The target was a DUF7673 domain-containing protein from Burkholderiaceae: MQQQLMLTSEREALSRLLEFAMHRHSHQASRVANFLLAWWDPEKYGRFDLLDAWALDEGIRKDMVTVFDLVSHIASYPDTLGYKEQFLSLVRHHRHGVSE

The starting design was an 89-residue minibinder: SKKKEEELEELRKEQQEIFKELIEEKLDPILQKLKELKEMAEELEEEDEEEAEEIEAMAEEVREEFYEFQDRMARIRRRYRKFKEEIEN

A model of the two together, with the target as the first chain:
Amino acid sequence: MQQQLMLTSEREALSRLLEFAMHRHSHQASRVANFLLAWWDPEKYGRFDLLDAWALDEGIRKDMVTVFDLVSHIASYPDTLGYKEQFLSLVRHHRHGVSE
Amino acid sequence: SKKKEEELEELRKEQQEIFKELIEEKLDPILQKLKELKEMAEELEEEDEEEAEEIEAMAEEVREEFYEFQDRMARIRRRYRKFKEEIEN
Repeated sequence: MQQQLMLTSEREALSRLLEFAMHRHSHQASRVANFLLAWWDPEKYGRFDLLDAWALDEGIRKDMVTVFDLVSHIASYPDTLGYKEQFLSLVRHHRHGVSE
Repeated sequence: SKKKEEELEELRKEQQEIFKELIEEKLDPILQKLKELKEMAEELEEEDEEEAEEIEAMAEEVREEFYEFQDRMARIRRRYRKFKEEIEN
């Protein structure tokens, strides 16, 4: 149901961002994780500093804009769209793997 | 029940309208400012303190505008989750 509300391009952009962030500990991966987690729960995981997009590759920035468009029309969150486990994996990867 | 379900749907539509407005009217200008900041920073001369200060002020503006966008999302999300919990309890 939820995935039928997403454009293919939006689903692909979200998947690319998740894949990038889940398999790396680089500064770019951490910034992508911050972006995605800010959509899920900015009060718990923090807000995204848009100036961090400056340090991202152009392809990643374009995928982030696509995901913003998704967020604007889907009016839902990752846990209700079927991505809860993937986003929990992001938390474990980028909030536990980056011990202060 | 059906009345509370209708209220949840109205909150979803309100959230959708806020995001659509923000994307179409605010996000594009924010991204344009970010692009301009990058160009200004790449062309910045070391001795040009006025330009550096302008870049910093613009950077703060971009950050604040995006924080406001995120804060509005968080507020709507909190209202929606709280109301949904009331319906389910």

The binder met the target with two helices. Helix 1 ran past target Y77, A75, S72, F68 and W54. Helix 2 covered the target's R47–L50 loop and neighbouring L51, then continued toward P42, E43, Y77 and D79, so the site mixed exposed hydrophobic groups with charged ones. All structures and outcomes here were computed, and each verdict came from a model of the complex, with no binding experiment behind it. Every step was compared with the current lead, initially the starting design, and all mutations were made in the binder.

## Step 1: the length of helix 2

F66→I + Y67→N + R78→F ranked lower. Binder F66 had rested on target F48, L50 and F68, Y67 had lain against target R47 and D49, and R78 had formed a salt bridge with target E43. The variant could not be placed reliably. It lacked two aromatic rings and a charge pair, any of which may have mattered.

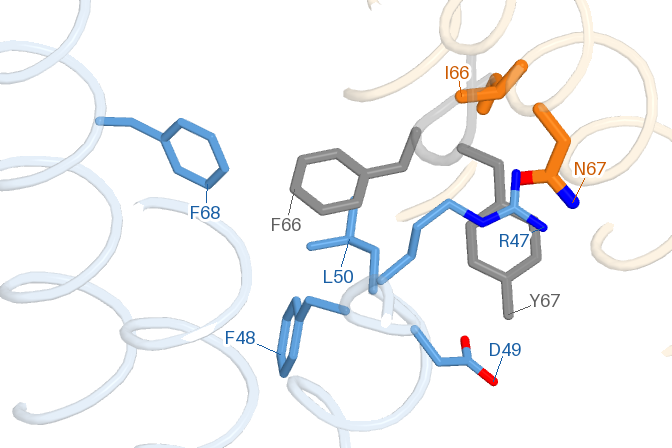
F66→I and Y67→N, overlaid on the earlier pose near target R47–L50 and F68, with old side chains gray, new ones orange and target residues blue. Throughout, dashed lines are the polar contacts of just the one model drawn; some don't hold up in repeat predictions, and the text doesn't count them.

## Step 2: the length of helix 1

R12→I + L27→T + L34→Y was predicted to be deleterious, and its binding mode was uncertain. Binder R12 had only grazed target A75, whereas the two leucines had covered target F68 and W54. A smaller, polar threonine and a bulkier tyrosine may have fitted those aromatic surfaces less well.

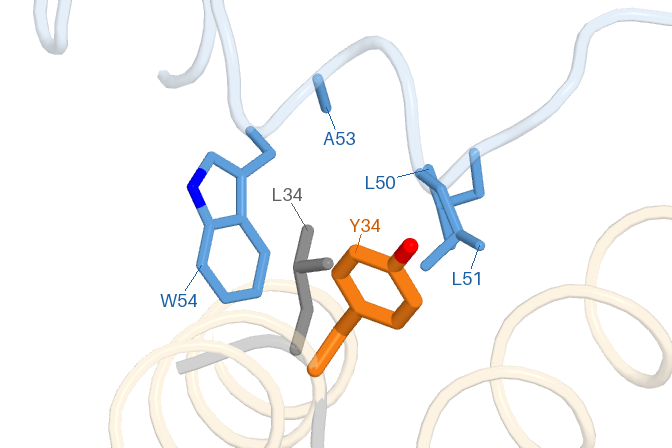
L34→Y, overlaid on the earlier pose near target L50, L51 and W54.

## Step 3: positions 37, 66 and 70

L37→E + F66→Y + Q70→S also ranked lower, with no dependable arrangement on the target. Binder L37 had contacted target W54, and Q70 had hydrogen-bonded to the backbone of target F48. Serine was probably too short to make that bond, while the other mutations brought polar groups to hydrophobic contacts.

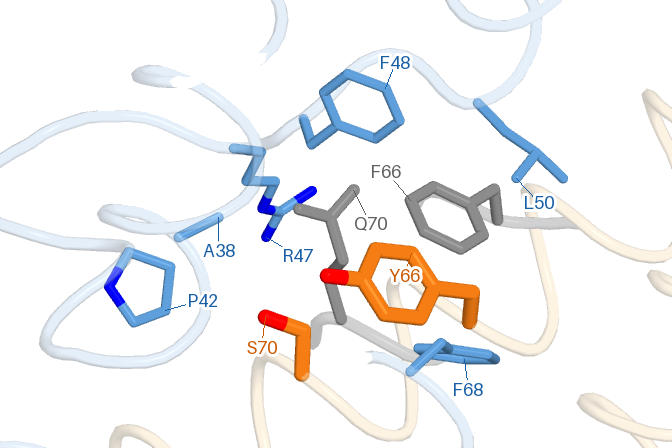
F66→Y and Q70→S beside target R47, F48, L50 and F68.

## Step 4: three larger neutral residues

R12→Y + K38→Y + A74→Q ranked below the current lead. Binder K38 had touched target W54 while sitting near the like charge of target R61, but removing that possible repulsion brought no net gain. Binder A74 had lain against target P42, where glutamine may have been crowded. Without a trustworthy pose, the cause remained open.

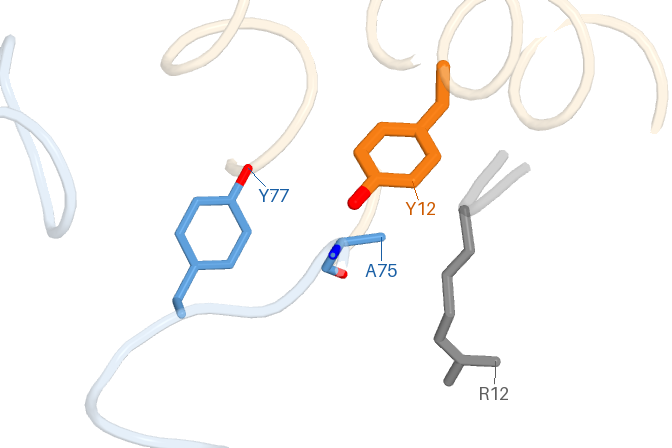
R12→Y, overlaid on the earlier pose near target A75 and Y77.

## Step 5: a charge reversal

The single mutation D71→K was predicted to be deleterious. Binder D71 had formed a salt bridge with target R47, and the variant no longer settled convincingly on the site. Lysine presumably turned an attraction into a repulsion.

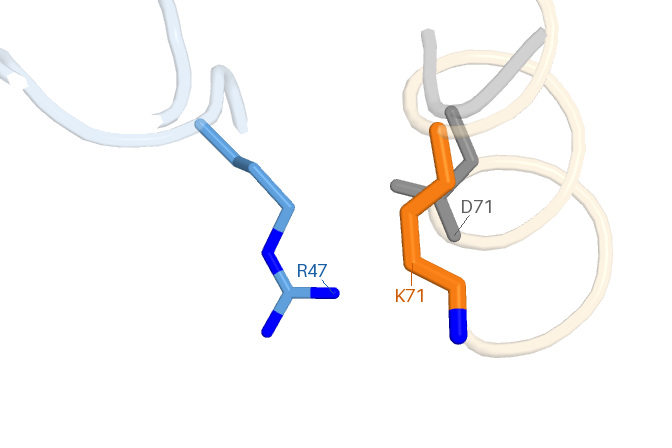
D71→K opposite target R47.

## Step 6: the ring at position 19

F19→W ranked higher and became the current lead. The phenylalanine had just brushed target S72, whereas tryptophan lay against target V71, A75 and Y77 and hydrogen-bonded to Y77. Its larger ring and NH donor seemed to suit this partly polar surface. Elsewhere, binder M73 reached target P42, and binder R81 lost its salt bridge to target D79.

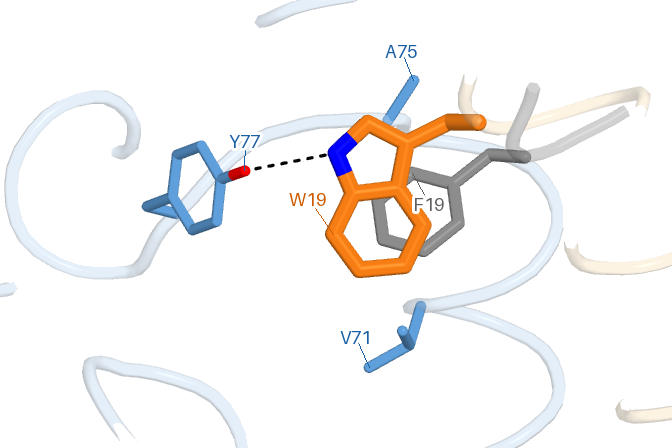
F19→W beside target V71, A75 and Y77, with the old binder overlaid on the new pose.

## Step 7: a leucine and two arginines

L31→E + R63→Q + R77→A ranked far lower and gave no reliable pose. Binder L31 had lacked a stable contact, but both arginines had been well engaged. R63 had paired with target D49 and leaned on L51. R77 had paired with target D41, hydrogen-bonded to the W40 backbone and lain against target Y77. Losing two salt bridges together was a plausible cause.

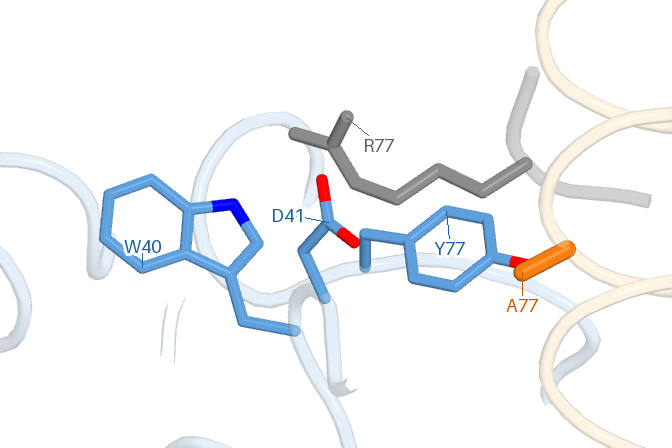
R77→A near target W40, D41 and Y77.

## Step 8: positions 63, 74 and 77

R63→K + A74→L + R77→F was predicted to be strongly deleterious, again with an unresolved binding mode. Lysine kept the charge opposite target D49, but phenylalanine could not reproduce the polar bonds of binder R77. Leucine also added bulk where alanine had touched target P42 and E43. These effects could not be separated.

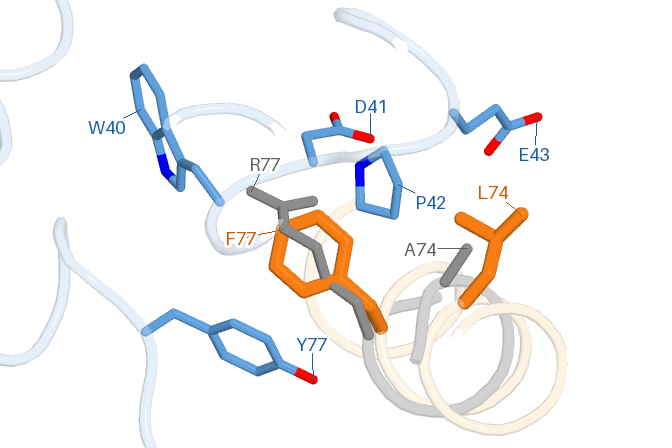
R77→F and A74→L near target W40–E43 and Y77.

## Step 9: positions 31, 63 and 69

With L31→F + R63→N + F69→Y, the design ranked far lower and could not be docked with confidence. Neither binder L31 nor F69 had held a consistent target contact in the current lead. The salt bridge from R63 to target D49 was the evident casualty, although the other mutations may have disturbed the binder's own packing.

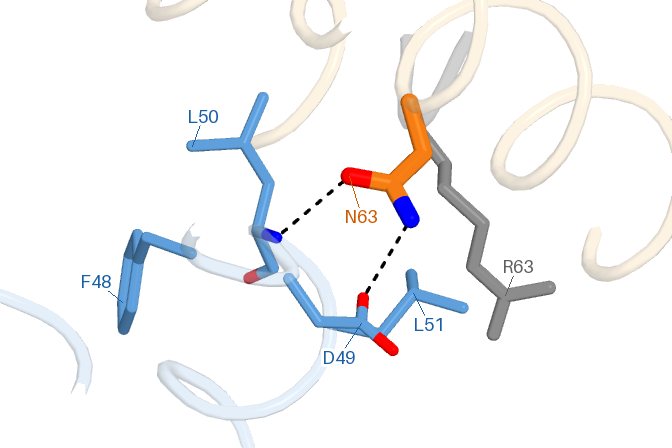
R63→N near target F48–L51.

## Step 10: the far end of helix 2

A74→G + R75→A + K82→E was predicted to be beneficial, and all three mutations were carried forward. Glycine only skimmed target P42 and E43, which alanine had pressed against. Binder position 75, previously uninvolved, now grazed E43, and position 82 stayed clear of the target. Binder R77 gained a salt bridge to target D79. Less bulk may have let the helix settle, but the contacts explained little of the gain.

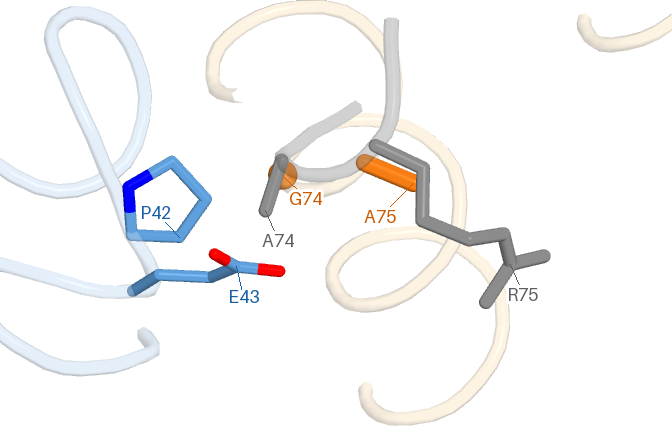
A74→G and R75→A beside target P42 and E43.

## Step 11: positions 16, 62 and 80

Q16→F + V62→W + Y80→I ranked lower. Binder F16 met target A75 as glutamine had, and W62 was as marginal against target L50 as valine. Isoleucine at 80 kept a faint contact with target Y77 but lost one with T80. The new large rings thus found no new partners, though nothing clearly accounted for the decline.

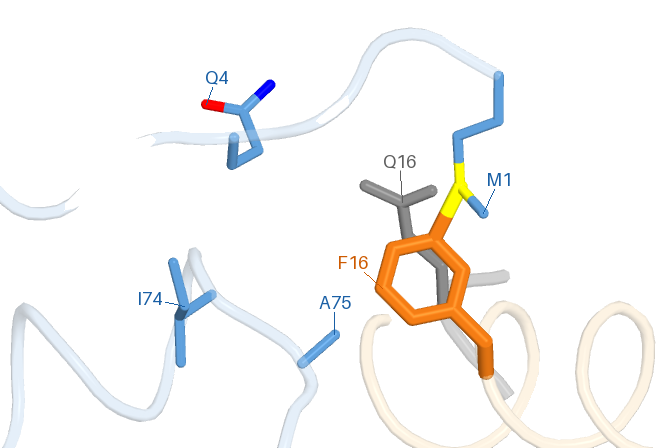
Q16→F near target Q4, I74 and A75.

## Step 12: positions 27, 67 and 75

L27→I + Y67→R + A75→V was predicted to be deleterious. Binder I27 still contacted target F68, and the backbone of V75 hydrogen-bonded to target E43. Arginine at 67, however, gave up the tyrosine's contact with target D49 and placed a positive charge beside target R47, a likely penalty. Binder Q16 also lost target A75, and F66 lost target F48.

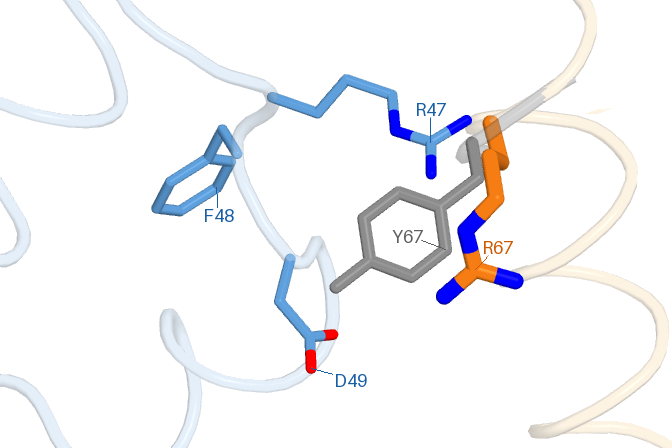
Y67→R beside target R47, F48 and D49.

## Step 13: position 66 alone

F66→V ranked below the current lead. Phenylalanine had spanned target F48, L50 and F68, while valine scarcely reached L50. Binder L34 lost its contact with L50 as well, and gains elsewhere, including binder M73 against target W39, did not compensate. The small branched side chain apparently left this hydrophobic patch underfilled.

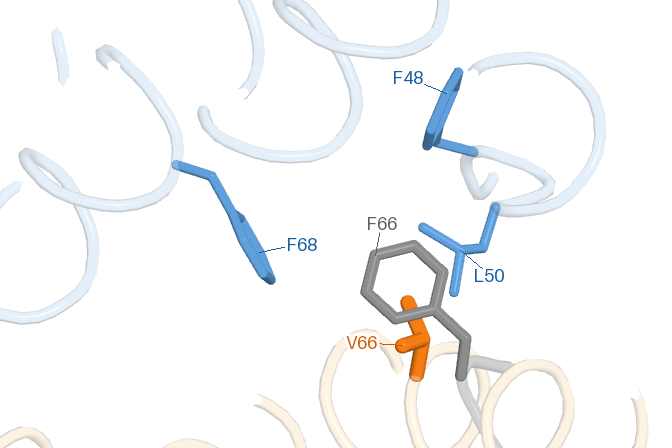
F66→V facing target F48, L50 and F68.

## Step 14: two tryptophans and a histidine

F66→W + Q70→W + R78→H ranked lower. Binder W66 kept the phenylalanine's partners and hydrogen-bonded to the target F48 backbone. W70 spread onto target A38, W39 and P42 but lacked glutamine's bond to that backbone. H78 reduced the salt bridge with target E43 to a hydrogen bond. Broader contact was therefore not enough, perhaps because the rings fitted awkwardly or the charge pair was missed.

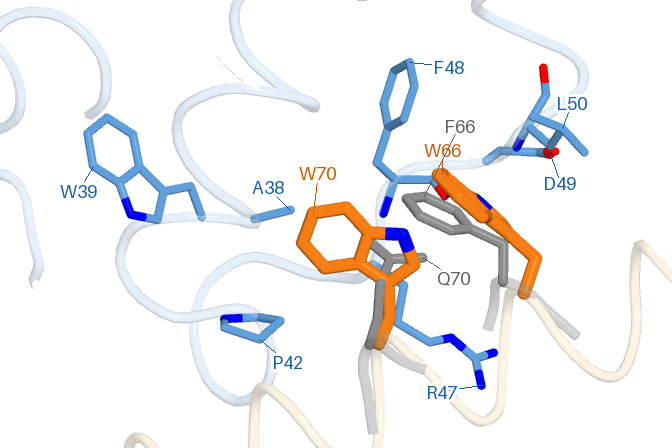
Q70→W and F66→W among target A38, W39, P42 and R47–L50.

## Step 15: the face of helix 1

Q15→H + I23→V + L31→F ranked far higher and became the current lead. Binder Q15 and L31 had held no lasting contact in the preceding lead. Histidine now lay against target A75 and Y77 and hydrogen-bonded to Y77, while phenylalanine reached target F68. Valine kept isoleucine's contact with target S72, and binder W19 gained a bond to the S72 backbone. Binder R81 switched from target D41 to D79, which binder R77 released.

The two new rings plausibly secured helix 1 at separate points, although no mutation was isolated. L31→F had also appeared in step 9, so its presence alone did not guarantee a gain.

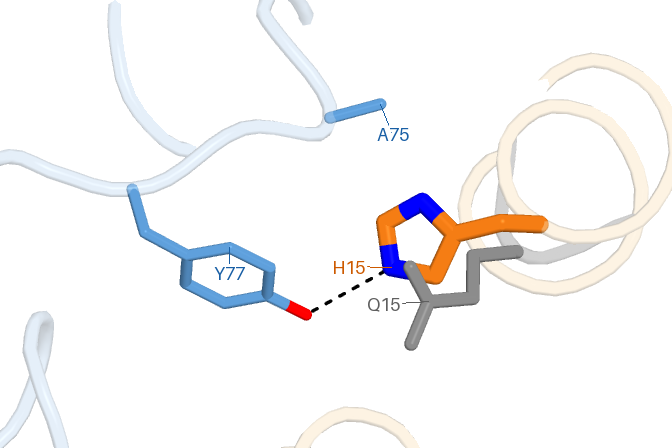
Q15→H beside target A75 and Y77.

## Step 16: positions 38, 63 and 66

K38→L + R63→N + F66→Y was predicted to be deleterious. Binder L38 gained a contact with target W54, and Y66 kept the partners of F66. N63 hydrogen-bonded to target D49 and the L50 backbone, but the salt bridge was gone. Neutral bonds may have been a poor substitute, or the tyrosine hydroxyl may have been unwelcome in a hydrophobic patch.

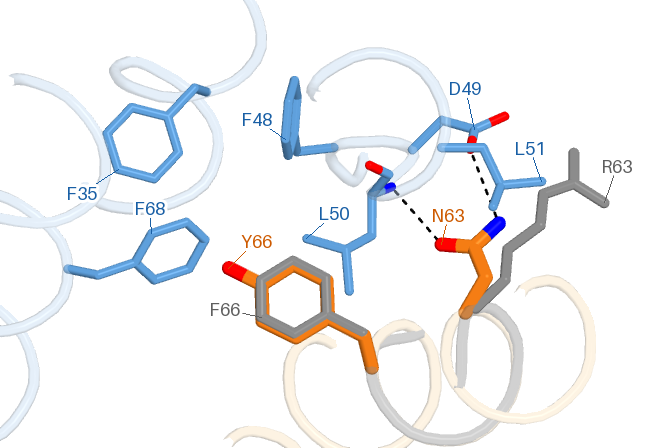
R63→N and F66→Y near target F48–L51 and F68.

## Step 17: positions 28, 35 and 63

D28→F + K35→L + R63→N ranked far lower. Two previously unengaged binder positions found partners, F28 on target V65 and F68, and L35 on target W54 and R61. N63 again traded the salt bridge to target D49 for hydrogen bonds. The binder shifted, and H15 lost target A75 and its bond to Y77, while W19 lost a bond to the target V71 backbone. The new contacts may have drawn helix 1 out of a better position.

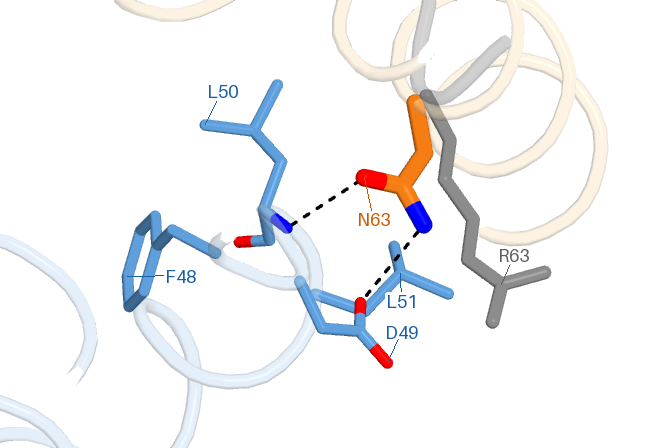
R63→N against target F48–L51.

## Step 18: positions 59, 77 and 81

A59→S + R77→E + R81→L was predicted to be strongly deleterious, leaving no credible pose. Binder A59 had only brushed target L51, but R77 and R81 had paired with target D41 and D79. Removing both positive charges and adding a negative one probably made this end of helix 2 incompatible with the acidic surface.

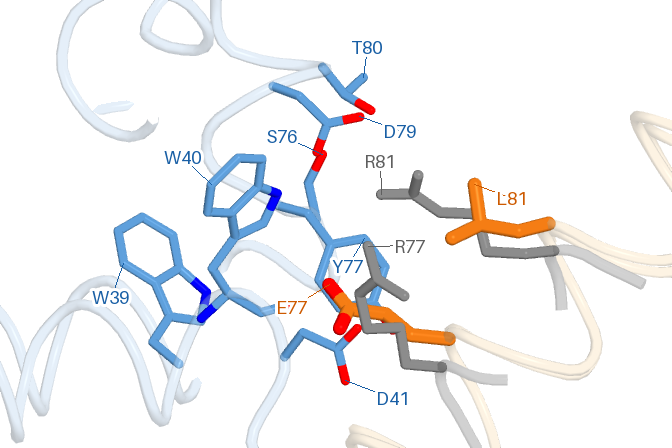
R77→E and R81→L, overlaid on the earlier pose near target W40, D41, Y77 and D79.

## Step 19: position 35 alone

K35→L ranked far lower. Neither side chain held a persistent target contact, so local packing did not explain the result. Farther away, binder H15 lost target A75, R81 moved from target D79 to D41, and R77 picked up D79. The effect appeared to be indirect, and this mutation may also have contributed to the decline in step 17.

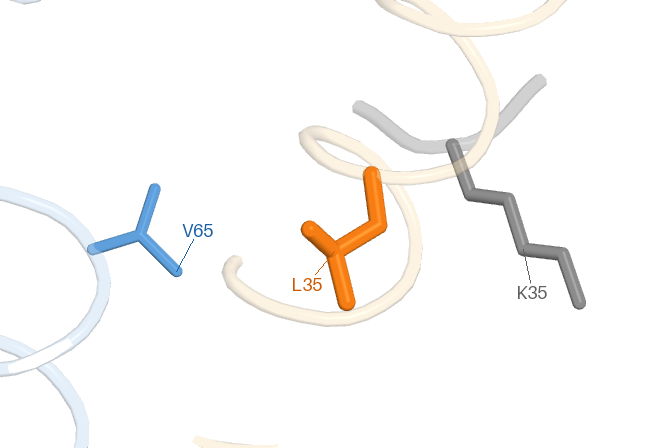
K35→L near target V65.

## What the target wanted

The best design came from step 15, ranked far above the start and had a confidently predicted interface. It carried Q15→H + F19→W + I23→V + L31→F + A74→G + R75→A + K82→E.

Its sequence was: SKKKEEELEELRKEHQEIWKELVEEKLDPIFQKLKELKEMAEELEEEDEEEAEEIEAMAEEVREEFYEFQDRMGAIRRRYREFKEEIEN

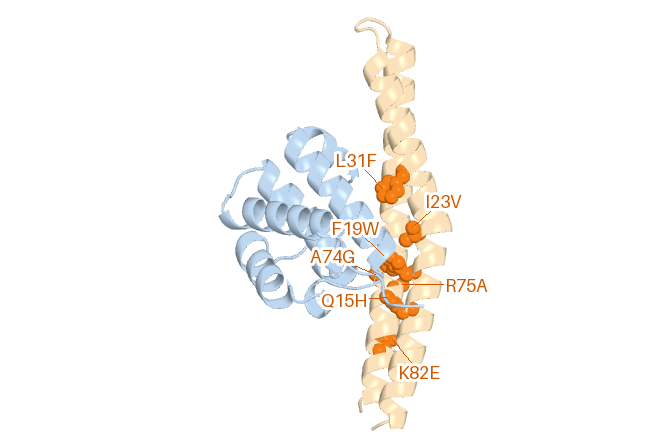
The final complex, with the target pale blue, the binder pale orange and side chains that differ from the start as orange spheres.

On helix 1, the predictions favored rings able to both pack and hydrogen-bond, with binder H15 and W19 along target V71, S72, A75 and Y77. Hydrophobic binder residues at 23, 27, 31 and 34 continued the interface over target S72, F68 and L50. Of the gains, only W19 was established by a single mutation.

On helix 2, they favored phenylalanine at 66 against target F48, L50 and F68, with binder Y67 and Q70 along the target loop and little bulk at 74 and 75. Charges were best kept complementary: binder D71 with target R47, and binder R63, R77, R78 and R81 with target D49, D41, E43 and D79, respectively. The evidence for these arginines came only from combined mutations.

The predictions disfavored positive charge beside target R47, a small side chain at binder position 66, loss of the arginine salt bridges and leucine in place of binder K35. Added hydrophobic bulk was no dependable route to better predicted binding, even when it touched more of the target.